# Side-chain swaps in a minibinder against an Aha1-like domain

Target, an Activator of Hsp90 ATPase homologue 1/2-like C-terminal domain-containing protein: MMIATDKTLEDMTFTINQEIHVKAPLDVTFAALLEQLGPGNETEDGKSMNMKIEPWPGGRWYRDLGDGNGHFWANVQAIKRPTLLEFSGPLFASFPLVNNVQYRLSEVAGGTLITFKHTALGLLTEKDKAGMPKGWNSMHERVRVHAEASRK

Starting design, a 64-residue minibinder: MKNEIKQLIEESLKEAVNHPAFRSRADSLLIQRAQAKTEAEAKIVLKAALQLILDVRRWKRYNS

Backbone model:
Amino acid sequence: MMIATDKTLEDMTFTINQEIHVKAPLDVTFAALLEQLGPGNETEDGKSMNMKIEPWPGGRWYRDLGDGNGHFWANVQAIKRPTLLEFSGPLFASFPLVNNVQYRLSEVAGGTLITFKHTALGLLTEKDKAGMPKGWNSMHERVRVHAEASRK
Amino acid sequence: MKNEIKQLIEESLKEAVNHPAFRSRADSLLIQRAQAKTEAEAKIVLKAALQLILDVRRWKRYNS
Repeated sequence: MMIATDKTLEDMTFTINQEIHVKAPLDVTFAALLEQLGPGNETEDGKSMNMKIEPWPGGRWYRDLGDGNGHFWANVQAIKRPTLLEFSGPLFASFPLVNNVQYRLSEVAGGTLITFKHTALGLLTEKDKAGMPKGWNSMHERVRVHAEASRK
Repeated sequence: MKNEIKQLIEESLKEAVNHPAFRSRADSLLIQRAQAKTEAEAKIVLKAALQLILDVRRWKRYNS
């Protein structure tokens, strides 16, 4: 139990690394990634999250609930089609949390390797830390399935 | 607590104050830290300080 201090910088640091192997070409996989981050994004029960992504430097990644309502998640920090997409922003958080999310795509035997890195600094709960990798894993599985289906 | 948050801000900024590219932002945030009067104000400064550290670490990743 922490007695003398609330948190250190190390306690606020959280990193998720994943590699996703996709049996589809780079350009197909990159398109599937944009689709699943944006309009294809779903809640756990399979309903649309109404997410939008503007795929250019400074473009928004956000939830559009209409009539000017919504929730800002990030800006595109860098994009180099079809190999790099990077975001910076709060994601879901209304508390002190900053995030960098990077996707690198490279050609490998049999398809595409997605190298995913999410670096977070902030006041994350243990529940958040346990849940975020699971949410990413679910979304990345949808990316793989869509990309592989799209290559036909 | 406001004071604990202010301590975290100062601790976080130690990584940035010695980088020429980030020194000005770090100094500004130290001033804002001193000026914060409430826990909510301190949390806003903390978020900005954490963003600066994330930017420093991103810069190092691209320039290593």

The site centres on a sheet surface where target Val98 and Leu121 form a hydrophobic patch with Pro96, Leu123 and the helical Met12. Target Glu86, Asn100 and Gln102 make a polar edge, and the stretch from Asp6 to Leu9 forms another border. Binder helix 3 lies across the sheet, presenting Leu46, Leu50, Ile53 and Leu54 to the patch and Arg58, Arg61 and Tyr62 to the polar edge, while helix 1 adds Leu8.

All structures and binding effects here are computed, and none is measured experimentally. Each round modifies the running best, initially the starting design, and is compared with it.

## Round 1: E4D

E4D is predicted to be neutral. The swap shortens an acidic side chain on binder helix 1 by one methylene. Neither version holds a lasting contact with the target in this pose, so there seems little to gain or lose. The starting design stays.

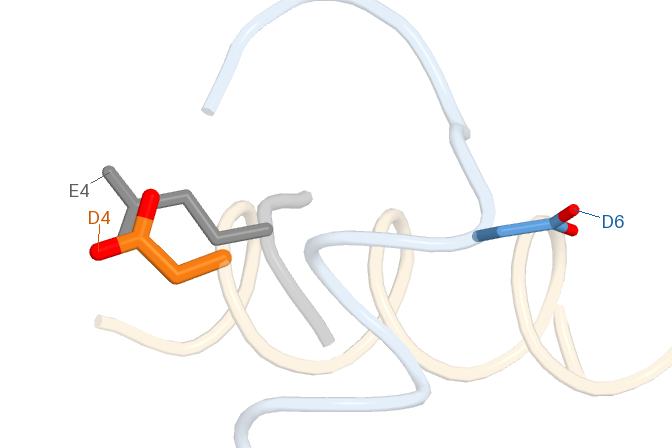
E4D near target Asp6, with the old side chain in gray, the new one in orange and the target in blue. In every panel, a dashed line is a polar contact in that particular model; the text follows the consensus of the predictions, so the two can differ.

## Round 2: K43M/R61E

K43M/R61E is a better predicted binder and becomes the running best. On helix 3, Met43 keeps the lysine's contact with target Pro96 and also reaches Leu123, both nonpolar partners. Binder Arg61 had paired with target Glu86 and hydrogen-bonded to Asn100; Glu61 instead forms a salt bridge with target Lys117. Binder Arg57 also gains a hydrogen bond to target Thr13, and binder Arg58 settles against Asn100. Either swap could account for the gain.

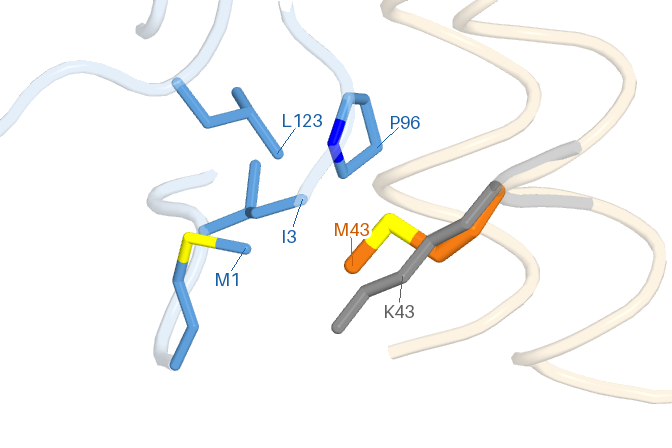
K43M with target Met1, Ile3, Pro96 and Leu123.

## Round 3: L50V/R57V

With L50V/R57V, predicted affinity decreases sharply, and the pair is dropped. Binder Leu50 had rested against target Met12 and Leu121, and binder Arg57 had bonded to Thr13. The variant cannot be placed reliably on the target. Valine has less reach, cannot make that hydrogen bond and suits helices poorly, so either swap may be costly.

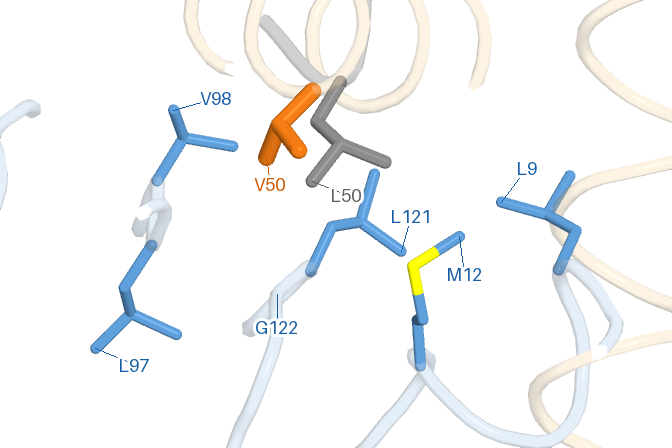
L50V laid onto the earlier design's pose, near target Met12, Val98 and Leu121.

## Round 4: I53L

I53L is predicted to strengthen binding and is carried forward. Both isomers contact target Leu9 and Leu121 from helix 3, so the partners alone do not explain the gain. Moving the branch away from the backbone may improve the fit or favor the helix.

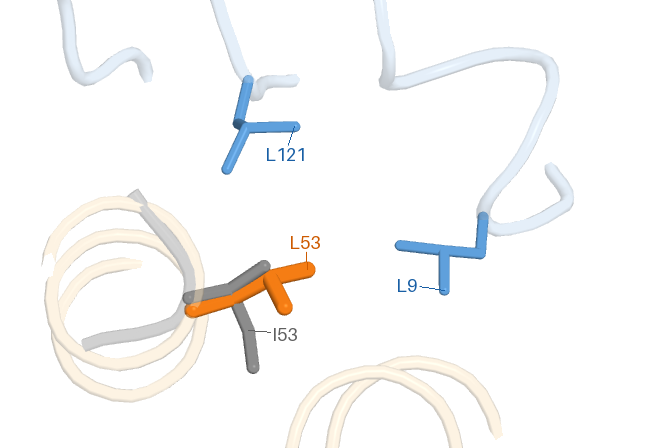
I53L beside target Leu9 and Leu121.

## Round 5: Q51I/R58T

Q51I/R58T is far less likely to bind, by the model, and is set aside. Binder Gln51 had lain against target Val98, while binder Arg58 formed a salt bridge with Glu86 and leaned on Asn100. No dependable bound arrangement emerges afterwards. Short, uncharged threonine cannot replace that bridge, but both swaps also put β-branched residues into helix 3, so the cause stays open.

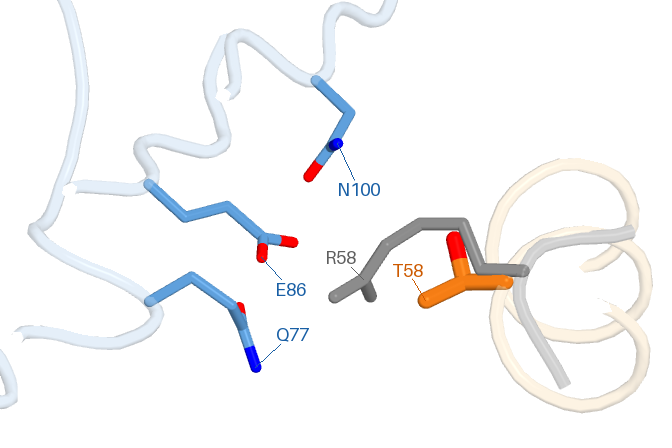
R58T with target Gln77, Glu86 and Asn100.

## Round 6: L50T

L50T is predicted to be strongly deleterious, so Leu50 stays. The leucine had met target Met12 and Leu121, and with threonine the binder's placement becomes uncertain. This single swap isolates position 50: a shorter, β-branched side chain bearing a hydroxyl probably covers the hydrophobic patch poorly.

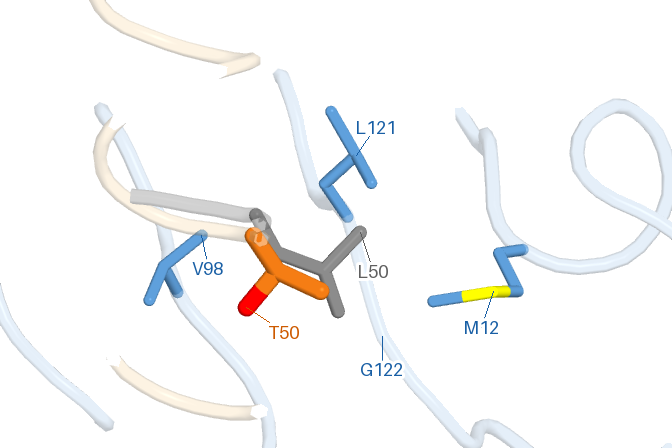
L50T among target Met12, Val98, Leu121 and Gly122.

## Round 7: Q51I/R57M

Q51I/R57M is a much poorer predicted binder and is not kept. Binder Ile51 retains the contact with target Val98. Binder Arg57 had only grazed target Leu9, Thr13 and Leu121, whereas Met57 sits against Leu121. Target Val98 gains binder Leu50 as a partner and loses Lys47. These modest shifts do not explain so large a drop, but added hydrophobicity is evidently no guarantee of improvement.

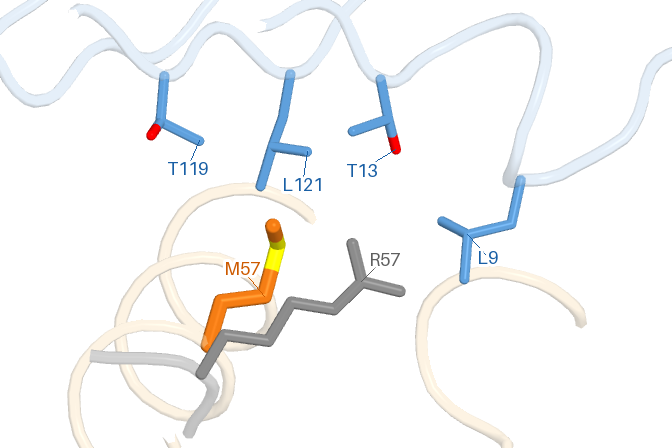
R57M with target Leu9, Thr13, Thr119 and Leu121.

## Round 8: V17G

Predicted affinity increases with V17G, making it the running best. Neither residue at this binder loop position has a persistent target contact. Elsewhere, binder Asn3 and Glu4 now engage target Asp6, Asn3 through a hydrogen bond. Binder Leu8 leaves target Lys7 and Thr8, and binder Met43 leaves Leu123. Glycine's backbone freedom may let helix 1 settle differently against the target.

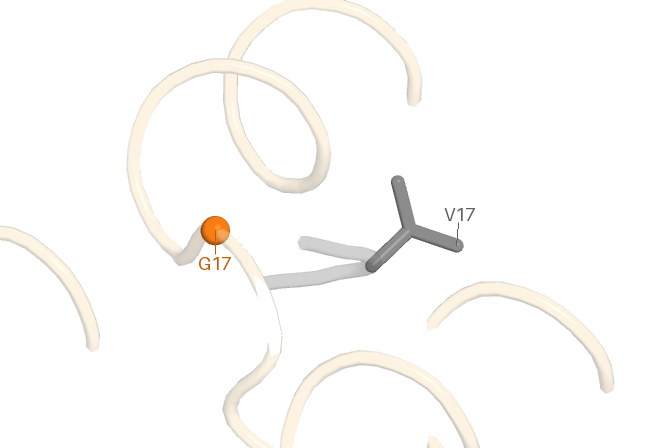
V17G with the old binder laid onto the new pose and no target residue close enough to draw.

## Round 9: R57G/E61K

R57G/E61K is predicted to weaken binding greatly, and the running best stands. The old contacts were light: binder Arg57 brushed target Leu9 and Thr13, and binder Glu61 brushed Gln102. Even so, the variant finds no convincing position. Glycine may destabilize helix 3, or the charge reversal may be unfavorable near target Arg104; the pair cannot distinguish these.

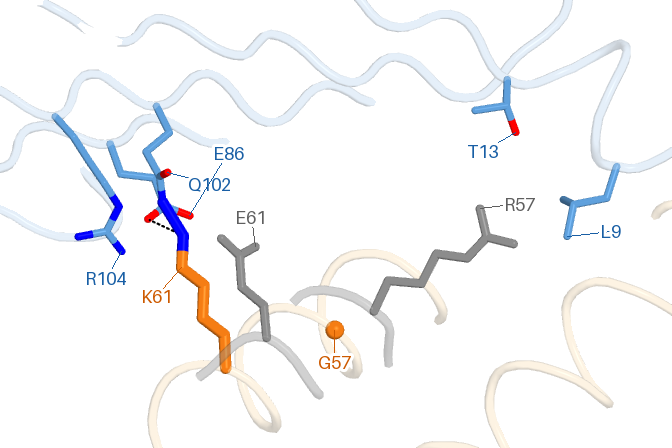
R57G and E61K with target Leu9, Thr13, Glu86, Gln102 and Arg104.

## Round 10: E4D/L53F

E4D/L53F gives a large decrease in predicted affinity and is discarded. Binder Glu4 by now lies against target Asp6, Lys7 and Met12 and hydrogen-bonds to the Lys7 backbone, while binder Leu53 meets Leu121. The variant's binding geometry is unresolved. Phenylalanine may be too bulky, but with position 4 now in the interface, E4D can no longer be assumed harmless.

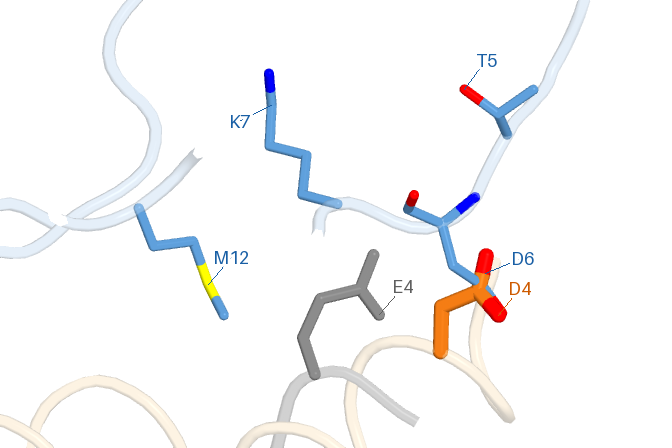
E4D laid onto the earlier design's pose, with target Thr5, Asp6, Lys7 and Met12.

## Round 11: L50F

L50F leaves predicted affinity about unchanged, and the running best keeps leucine. Binder Leu50 covers target Pro96, Val98, Leu121 and Gly122; phenylalanine retains these and adds Met12 and Leu123. The patch appears to have room for a ring, although the wider contact brings no clear advantage.

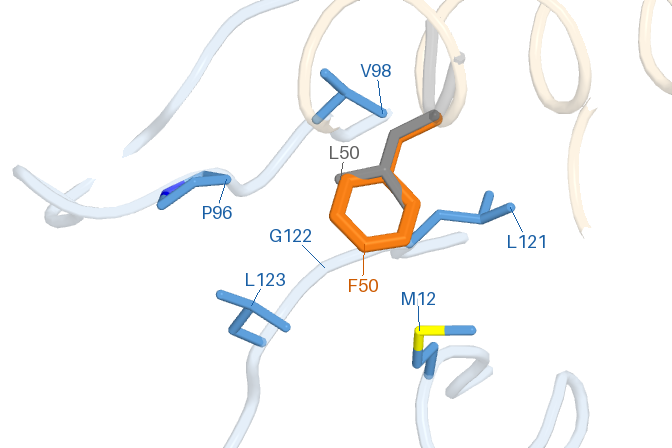
L50F among target Met12, Pro96, Val98, Leu121, Gly122 and Leu123.

## Round 12: L50S/L53Y

By the model, L50S/L53Y is much less likely to bind, and neither swap is retained. Both binder leucines had contacted target Leu121, with Leu50 also covering Pro96, Val98 and Gly122. The new complex is too uncertain to assign contacts. Small, polar serine plausibly repeats threonine's problem at position 50, and tyrosine may add crowding.

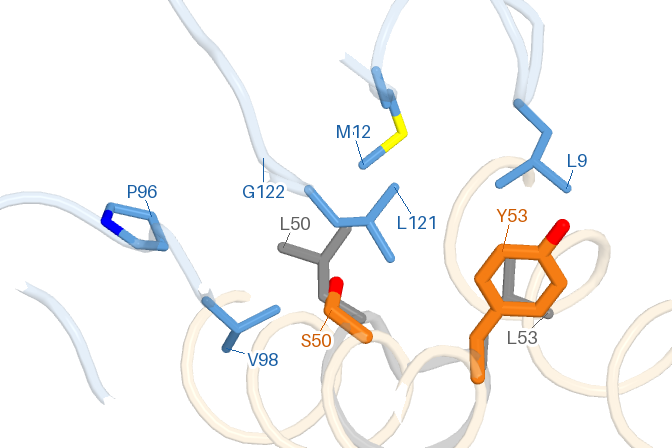
L50S and L53Y with target Leu9, Met12, Pro96, Val98, Leu121 and Gly122.

## Round 13: E4D/M43N

E4D/M43N is predicted to be deleterious and is left behind. Binder Asp4 only skims target Thr8, giving up glutamate's contacts with Asp6, Lys7 and Met12. Binder Asn3 and Gln7 lose their hydrogen bonds to target Asp6 and the Lys7 backbone, while binder Gln7 and Leu8 pick up Leu9. Binder Asn43 contacts Pro96 as methionine did. The disruption centres on helix 1, though M43N may contribute.

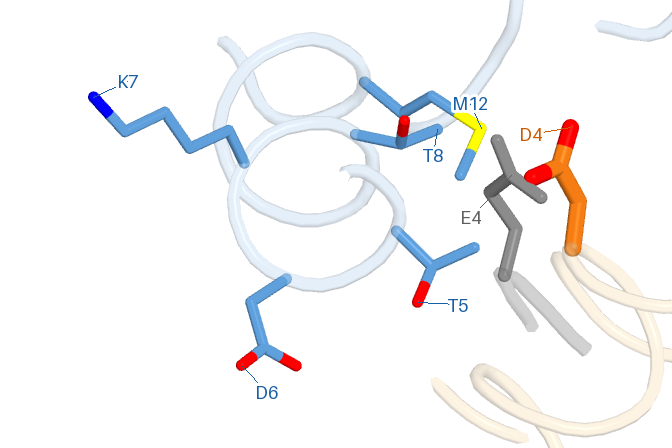
E4D with target Thr5, Asp6, Lys7, Thr8 and Met12.

## Round 14: M1Y/E4D

M1Y/E4D is a poorer predicted binder, so the running best holds. At the binder's N-terminus, Tyr1 reaches target Leu123, where methionine had only brushed Asp6. This time Asp4 preserves glutamate's contacts, but binder Gln7 again loses its hydrogen bond to the target Lys7 backbone. That loss may matter, though it cannot be assigned to either swap.

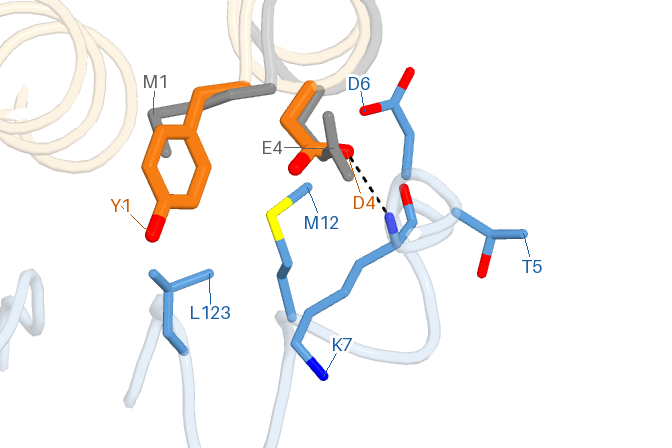
M1Y and E4D with target Thr5, Asp6, Lys7, Met12 and Leu123.

## Round 15: E4V

E4V is predicted to weaken binding and is not adopted. Valine removes a like-charge pairing with target Asp6, but keeps only the Met12 contact. The hydrogen bonds from binder Glu4 and Gln7 to the target Lys7 backbone disappear, as does the one from binder Asn3 to Asp6. This network seems worth more than relief from the repulsion.

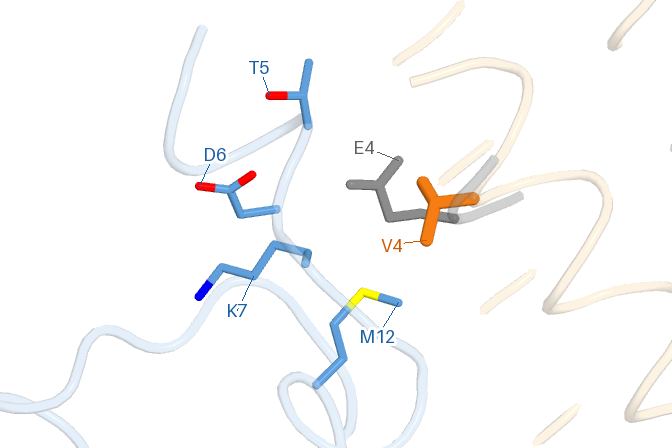
E4V beside target Thr5, Asp6, Lys7 and Met12.

## Round 16: M43A/L54M

M43A/L54M is predicted to be beneficial, and both swaps enter the running best. Binder Ala43 keeps just a trace of methionine's contact with target Pro96. Binder Met54 spans the same target residues as leucine: Val98, Asn99, Asn100, Thr119 and Leu121. Its flexible, unbranched chain may follow the sheet better, but the contacts show no clear cause and neither swap is tested alone.

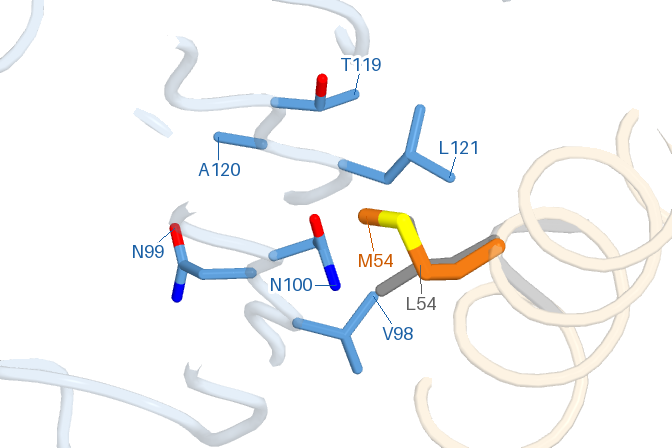
L54M with target Val98, Asn99, Asn100, Thr119, Ala120 and Leu121.

## Round 17: L53I

Predicted affinity decreases with L53I, so Leu53 remains. Isoleucine contacts target Leu9 in place of Leu121. Binder Gln7 loses a hydrogen bond to the Leu9 backbone, and binder Glu61 approaches the similarly charged target Glu86. New contacts from binder Leu8 to Leu9 and binder Lys47 to Pro96 apparently do not compensate. The preference for leucine agrees with round 4.

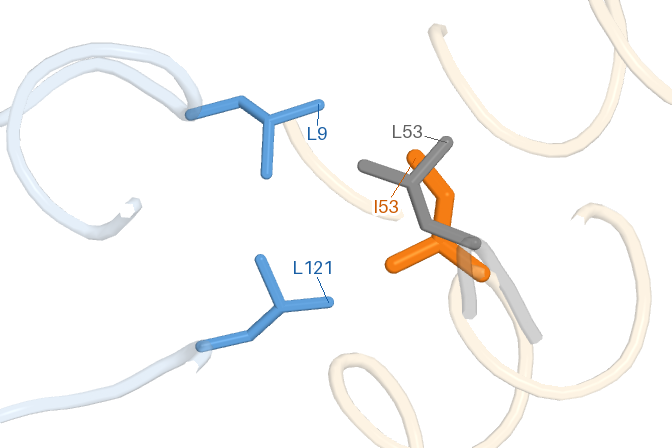
L53I beside target Leu9 and Leu121.

## Round 18: E4V

On the updated running best, E4V is predicted to weaken binding severely, and Glu4 is retained. Valine touches target Thr8 and Met12 but forfeits Asp6 and Lys7. Binder Asn3 and Gln7 again lose their hydrogen bonds to those residues. Target Met12 exchanges binder Leu8 for Leu46, and binder Glu61 gains a hydrogen bond to target Gln102. The broken helix 1 network is again a likely cause, though why the penalty is larger is unclear.

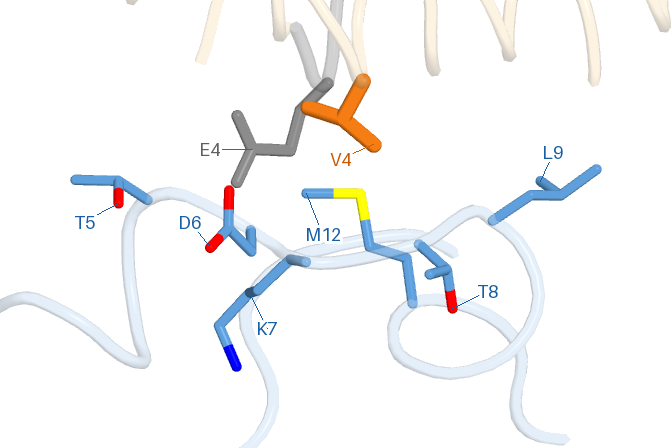
E4V with target Asp6, Lys7, Thr8, Leu9 and Met12.

## The final design and what the target wants

The overall best comes from round 16. It carries V17G/K43A/I53L/L54M/R61E relative to the start and is a far better predicted binder, with a confidently modelled interface.

Final sequence: MKNEIKQLIEESLKEAGNHPAFRSRADSLLIQRAQAKTEAEAAIVLKAALQLLMDVRRWKEYNS

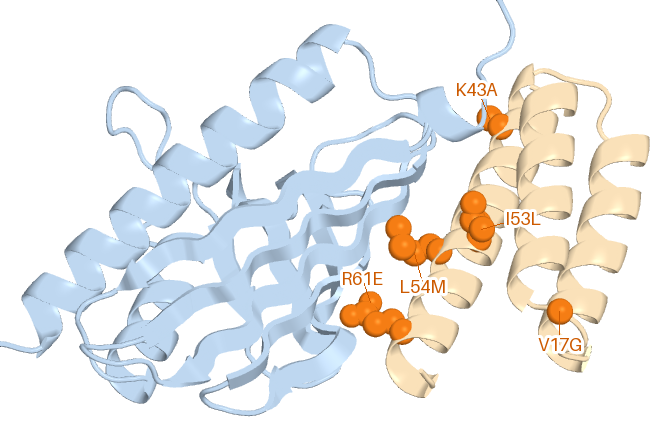
The whole final complex, with the target in pale blue, the binder in pale orange and side chains that differ from the start as orange spheres.

The predictions favor a hydrophobic face on binder helix 3 laid over target Pro96, Val98 and Leu121. Binder position 50 needs a large nonpolar side chain, with leucine and phenylalanine about equal. Position 53 prefers leucine to isoleucine, and methionine at 54 does well together with alanine at 43. Binder Leu46, Lys47 and Gln51 complete this face. At the polar edge, binder Arg58 and Tyr62 engage target Glu86, though neither is tested alone.

On helix 1, the predictions favor keeping Glu4, which with Asn3 and Gln7 makes a hydrogen-bond network to target Asp6 and the backbone of Lys7 and Leu9. Glycine at binder loop position 17 appears to help indirectly.

They argue against small polar residues at binder position 50 and valine at 4. More tentatively, since the evidence comes from paired swaps, they also disfavor aromatic rings at 53, valine at 50, aspartate at 4 once that position is engaged, and replacing the long polar side chains of Gln51, Arg57 or Arg58.